User: The target is fructokinase from Bacteroidota: MLKINDEEIVILSRMFGLPTDMTEAGLALKRQYALQEVILTCGTQGSYVFHDRGISFLHTPQVEVADTVGAGDSFTAGFCASLLRGCPIPEAHARAVAVSAYVCSQHGAMPRLPEELLQDRAPELG

The starting design is a 64-residue minibinder: FFHNLRLVLFTPLSKKEIKRMVFSQAGDFRRYLRRLAPGVTDEEINRIILSTVDSLWKLHKAAH

Computed backbone of the complex, before any changes:
Amino acid sequence: MLKINDEEIVILSRMFGLPTDMTEAGLALKRQYALQEVILTCGTQGSYVFHDRGISFLHTPQVEVADTVGAGDSFTAGFCASLLRGCPIPEAHARAVAVSAYVCSQHGAMPRLPEELLQDRAPELG
Amino acid sequence: FFHNLRLVLFTPLSKKEIKRMVFSQAGDFRRYLRRLAPGVTDEEINRIILSTVDSLWKLHKAAH
């Protein structure tokens, strides 16, 4: 599993000759180097998960941003928690987005998580 | 959880050095994962972290 941001995919594309389109770049990166899941975060625009069965894309929820510290780690943790429970990747992606958006809307790296985000299902995304 | 992709791409490193760097940065990921999946084992967490190490090692070899 690899998680990268939109600045890092540009570096990888230049270094390894990948396409400039985000979707094509992420697929090429995963296939060319035989990576497992590739998570590509694009800030407020959204996030991709490139996996063996395809591509998942979700928009970033519109929340009042207080502190972005911890958003990446909470994203990855939400994703992995759902995979460990046997959820399909699109559901795991939705949970990652919801957890990360909440953490991003709070102060500090380790805010208290609401019970809805600790449940075994993805919250509704706006 | 890993903030030094540029370092991996532009600096010669051993796999052991990459592993040390990734594990040293995984603390908050572990804390979040335990909260979101209370039954998770350390072995399961470490396997996920090692999969990131392996991915970074593949990219490092390709860059060097």

Where does it sit?

Advisor: All structures and outcomes here are computed, not measured, so real binding may differ. The binder's first helix lies against target Ile11, Leu12 and Met15. Its second follows the target helix from Asp73 to Leu84 and reaches the loop around Met110. Its third meets target Met1, Leu2, Phe16 and Tyr33.

User: What do the binder changes A37E and P38R do?

Advisor: They leave predicted binding about the same. In the loop after helix 2, Glu37 keeps alanine's contact with target Ala81 and adds a salt bridge to Arg85, while binder position 38 stays peripheral. The contacts don't explain why the bridge brings no gain. The starting design remains the current lead, on which each step builds.

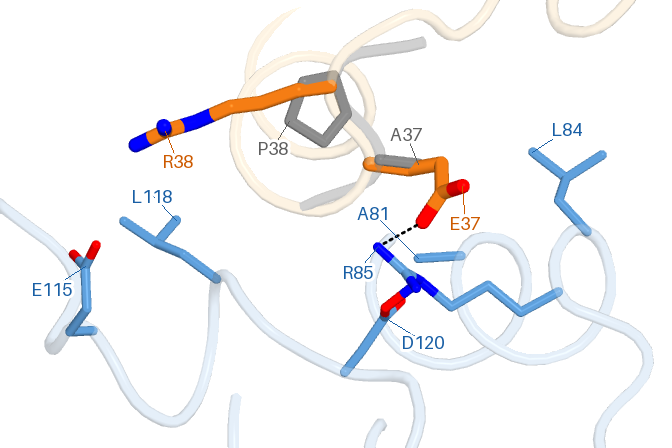
A37E and P38R near target Ala81, Arg85 and Leu118, with old side chains gray, new ones orange and target residues blue. Only one of the repeated predictions is pictured each time, with dashes for its possible hydrogen bonds; the text goes by what most predictions agree on, which may be fewer bonds.

User: What about S55F with A62L?

Advisor: This step is predicted to impair binding. In helix 3, Phe55 presses against target Leu2, Tyr33 and Leu35, where serine made little contact. Binder Leu62 meets target Phe16 and Tyr33, as alanine did. Binder Ser51 loses its hydrogen bond to target Met1, so the added bulk may shift the helix.

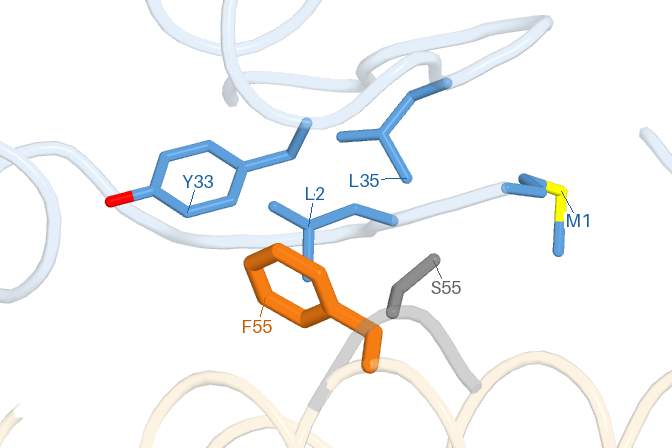
S55F beside target Leu2, Tyr33 and Leu35.

User: And L9V with A37W?

Advisor: Binding is expected to stay about level. Trp37 extends alanine's reach from target Ala81 to Leu84 and Arg85, but the shorter Val9 in helix 1 loses target Leu12, keeping only Met15. Gain and loss may cancel.

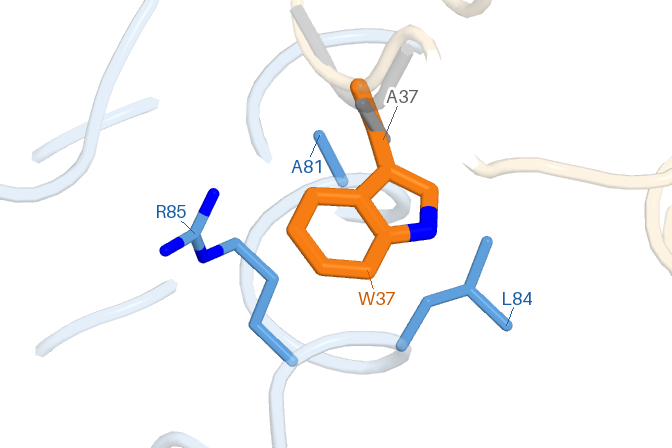
A37W beside target Ala81, Leu84 and Arg85.

User: How do L5F and Y32L fare?

Advisor: Predicted binding hardly moves. Phe5 in helix 1 adds target Ile4 to its neighbors Glu8 and Leu12. In helix 2, Leu32 keeps target Asp73, Ser74 and Met110 but gives up tyrosine's contacts with Ala77, Val103 and Leu113, and its hydrogen bond to Ala109.

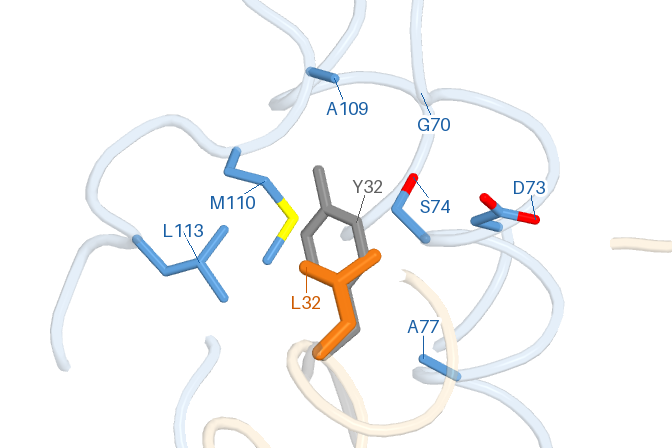
Y32L among target Asp73, Ser74, Ala109 and Met110.

User: What comes of R6S and A62I?

Advisor: The pair is expected to impair binding. Ser6 in helix 1 loses arginine's salt bridge to target Glu7 and only grazes Ile11. Binder Ile62 finds no partners beyond alanine's, target Phe16 and Tyr33. Either the lost arginine or crowding at position 62 could be responsible.

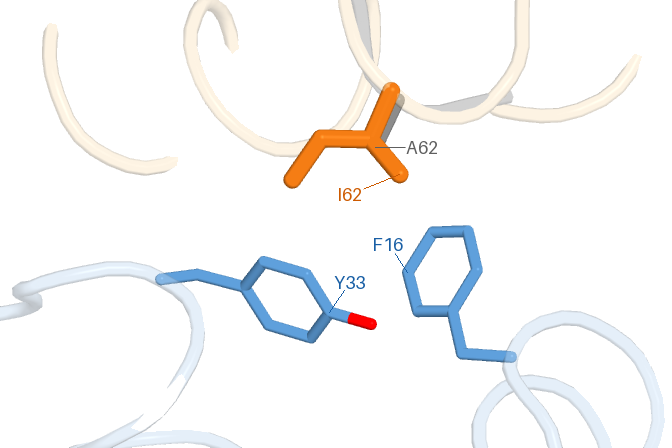
A62I against target Phe16 and Tyr33.

User: What happens with H3Y and Y32F?

Advisor: Together they are predicted to improve binding, and both enter the current lead. In the binder's opening loop, His3 had no stable partner, whereas Tyr3 rests on target Leu2 and hydrogen-bonds to the Lys3 backbone. Binder Phe32 lacks the hydroxyl that bonded to target Ala109 but retains the ring's packing. The new loop anchor may contribute, though neither change is tested alone.

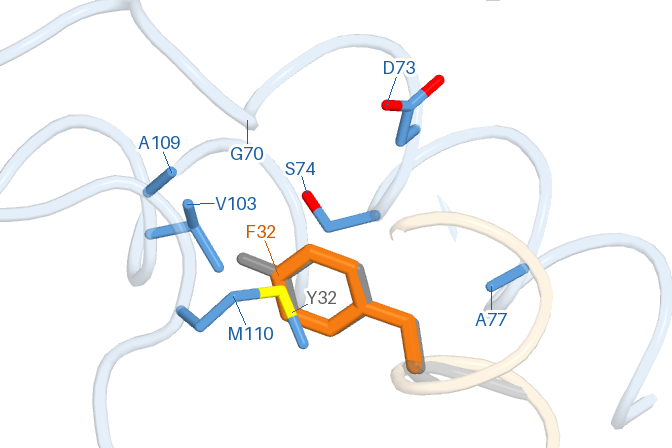
Y32F among target Ala77, Val103, Ala109 and Met110.

User: And F1M with F2S?

Advisor: These also improve binding in the predictions, and both are carried forward. Binder Phe1 leaned on target Thr76, while binder Phe2 only brushed Asp73. Their replacements both hydrogen-bond to target Asp73 through their backbones, and binder Phe29 now reaches it too. Removing the rings may let the loop settle closer.

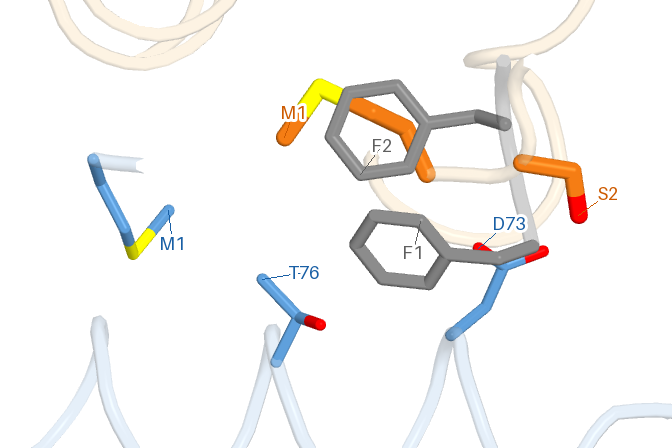
F1M and F2S near target Asp73 and Thr76, with the old binder laid onto the new pose.

User: What do F32D and R35Q do?

Advisor: Modelled binding stays much the same. Asp32 keeps only target Met110 from the ring's broad patch. Gln35, also in helix 2, trades arginine's hydrogen bond to target Pro111 for contact with Met110 and Leu113. The contacts don't explain why so much lost packing is tolerated.

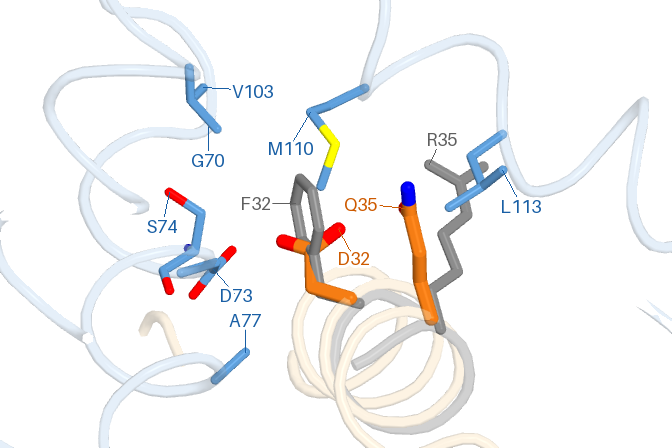
F32D and R35Q near target Asp73, Met110 and Leu113.

User: How about M1F with F10K?

Advisor: They impair predicted binding. Binder Phe1 keeps the backbone bond to target Asp73 and adds contact with target Met1 and Thr76. In helix 1, Phe10 covered target Ile11 and Met15, but lysine finds no lasting partner. Uncovering that hydrophobic patch is a plausible cost, though the restored Phe1 may contribute.

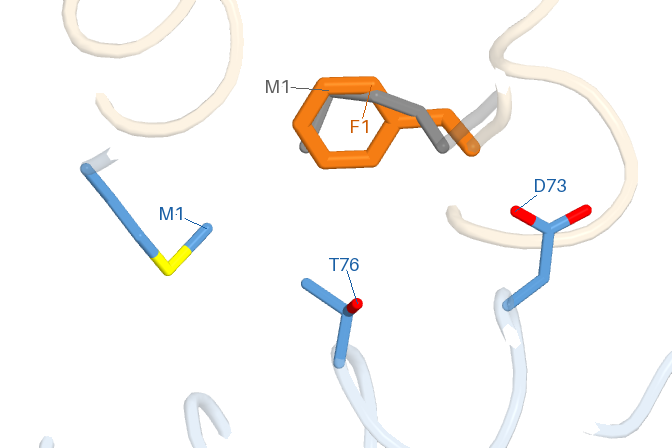
M1F beside target Met1, Asp73 and Thr76.

User: And R35P with L36S?

Advisor: Little difference in binding is predicted. At the end of helix 2, Pro35 loses the bond to target Pro111. Binder Ser36 gives up leucine's contacts with target Ala77, Arg95, Val99 and Leu113, and its backbone bonds to Arg85 instead of Arg95. This end of the helix appears forgiving.

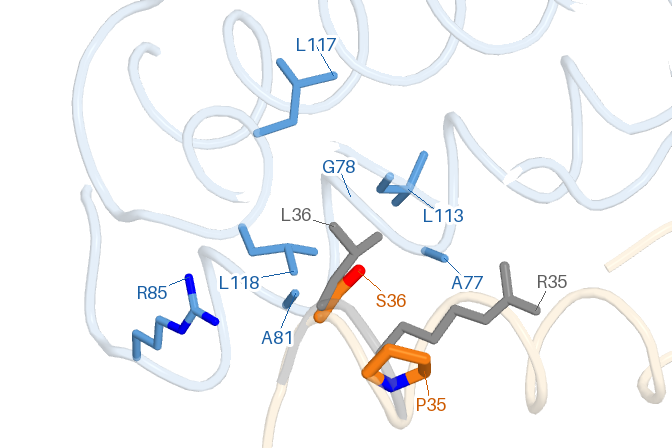
R35P and L36S near target Ala77, Arg85, Leu113 and Leu118.

User: What is the effect of L5Y and F32Y?

Advisor: The prediction is that they impair binding. Binder Tyr5 gains target Leu2, Ile4 and a bond to the Lys3 backbone, but leaves Leu12. Binder Tyr32 regains the bond to target Ala109 and loses Leu113. Binder Ile48 and Leu59 also lose contacts, so the new hydrogen bonds may not repay the lost hydrophobic packing.

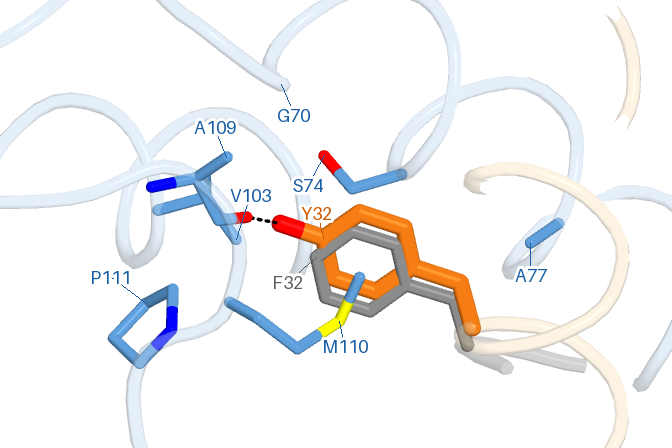
F32Y among target Val103, Ala109 and Met110.

User: What about F29S and L59Y?

Advisor: This step is predicted to impair binding severely. Phe29 in helix 2 lay across target Asp73, Thr76, Ala77 and Cys80, whereas serine offers just a hydrogen bond to Asp73. In helix 3, Tyr59 adds target Phe16 and Leu29 to leucine's partners, Leu2 and Tyr33, but binder Leu56 loses target Leu2. Both a gap at 29 and crowding at 59 could matter.

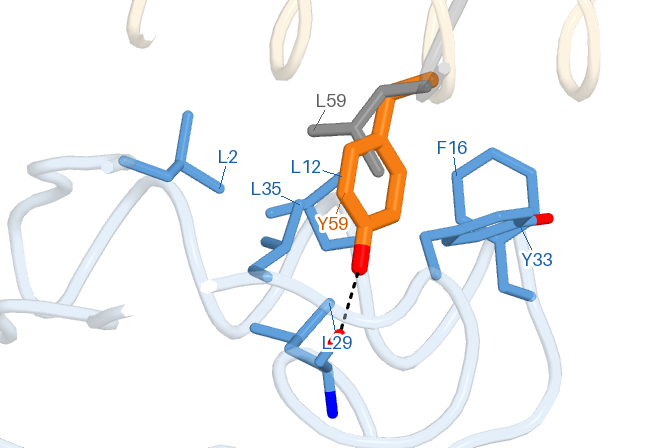
L59Y among target Leu2, Phe16, Leu29 and Tyr33.

User: How do D28R and R35Q fare?

Advisor: They leave expected binding about where it was. Asp28 in helix 2 sat near the like-charged target Asp73, and arginine makes a salt bridge there while still touching Met110. Binder Gln35 swaps the bond to target Pro111 for contact with Leu113. The better charge match brings no evident benefit.

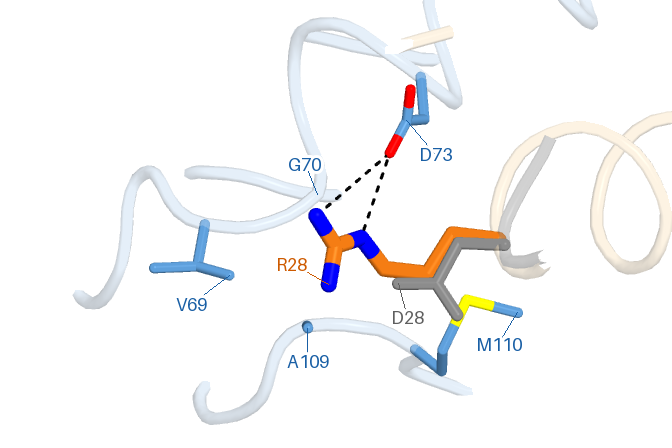
D28R beside target Asp73 and Met110.

User: And L33R with L59D?

Advisor: Predicted binding is greatly impaired, and the binder can no longer be placed reliably. Leu33 in helix 2 lay on target Ala77, Cys80, Ala81 and Leu84, and binder Leu59 on target Leu2 and Tyr33. Burying charges against these nonpolar surfaces is probably costly, though the two effects can't be separated.

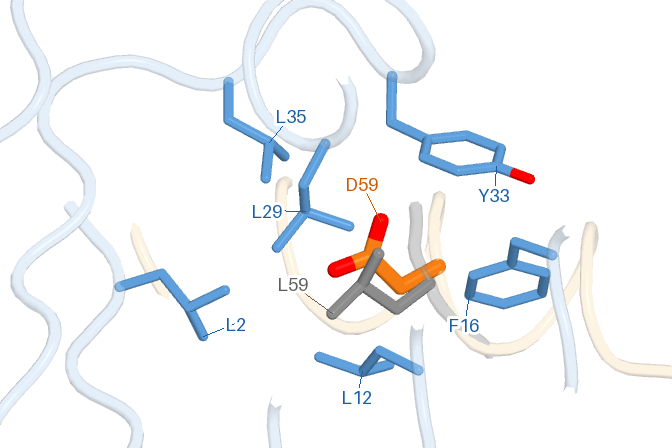
L59D laid onto the earlier design's pose, near target Leu2, Phe16 and Tyr33.

User: What do R35Q and E44Q do?

Advisor: Computed binding holds roughly steady. Binder Gln35 again exchanges the bond to target Pro111 for contact with Leu113. In helix 3, Gln44 only skims target Leu84, where glutamate rested. Neither binder charge seems essential.

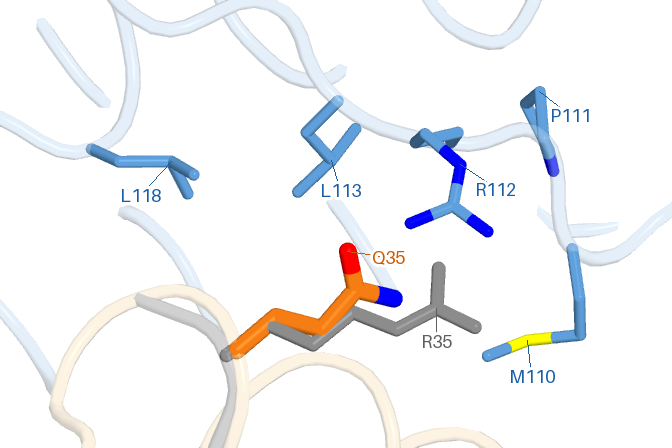
R35Q near target Pro111 and Leu113.

User: What happens with S51V and L59Y?

Advisor: They are expected to impair binding sharply. Val51 in helix 3 touches target Met1 but lacks serine's hydrogen bond to its backbone. Binder Tyr59 spreads onto target Leu12, Phe16, Leu29 and Leu35, while binder Leu56 and Lys58 lose their earlier contacts. Both steps with Tyr59 fare badly, suggesting the ring displaces its neighbors, though neither isolates it.

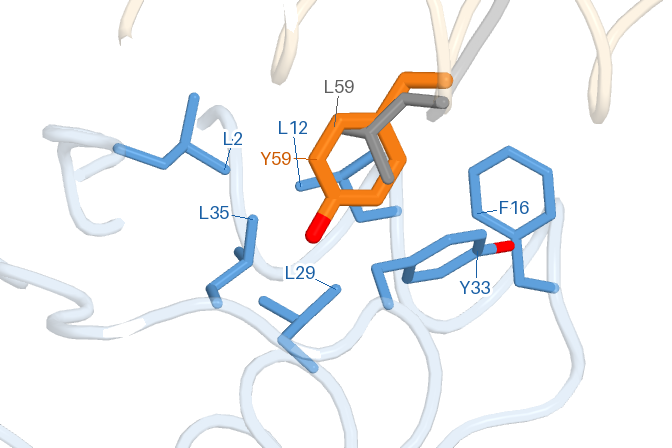
L59Y among target Leu12, Phe16, Tyr33 and Leu35.

User: And D28R with S51D?

Advisor: No real shift in binding is predicted. Binder Arg28 again replaces a like-charge pairing with a salt bridge to target Asp73, while binder Asp51 loses serine's bond to target Met1. The effects may offset each other, or both may be small.

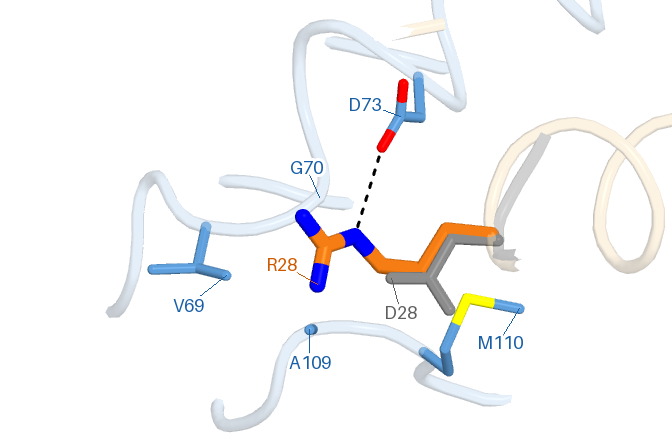
D28R near target Gly70, Asp73 and Met110.

User: Which design comes out best?

Advisor: The current lead, carrying F1M, F2S, H3Y and Y32F, is predicted to bind far better than the start, with a confidently modelled interface: MSYNLRLVLFTPLSKKEIKRMVFSQAGDFRRFLRRLAPGVTDEEINRIILSTVDSLWKLHKAAH

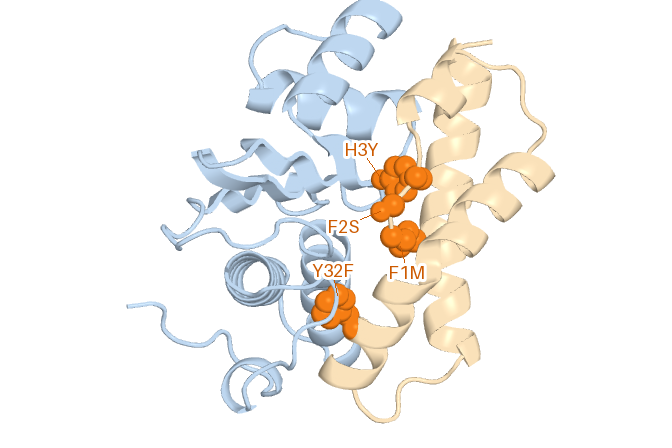
The whole final complex, with the target pale blue, the binder pale orange and side chains that differ from the start as orange spheres.

User: So what does this target want from a binder?

Advisor: The predictions favor hydrophobic side chains on all three binder helices: Phe10 against target Ile11 and Met15, binder Phe29 and Leu33 along the target helix around Ala77 and Cys80, and binder Leu59 against target Leu2 and Tyr33. They also favor an opening loop of methionine, serine and tyrosine that hydrogen-bonds to target Asp73 and Lys3. Phenylalanine suits binder position 32, although smaller residues are tolerated there, and positions 28, 35 to 38 and 44 accept substitutions.

They disfavor charges at binder positions 10, 33 and 59, a small polar residue at 29, and extra bulk at 55, 59 and 62, where additional contacts don't bring better predicted binding. Because the changes come in pairs, each single-position preference remains an inference.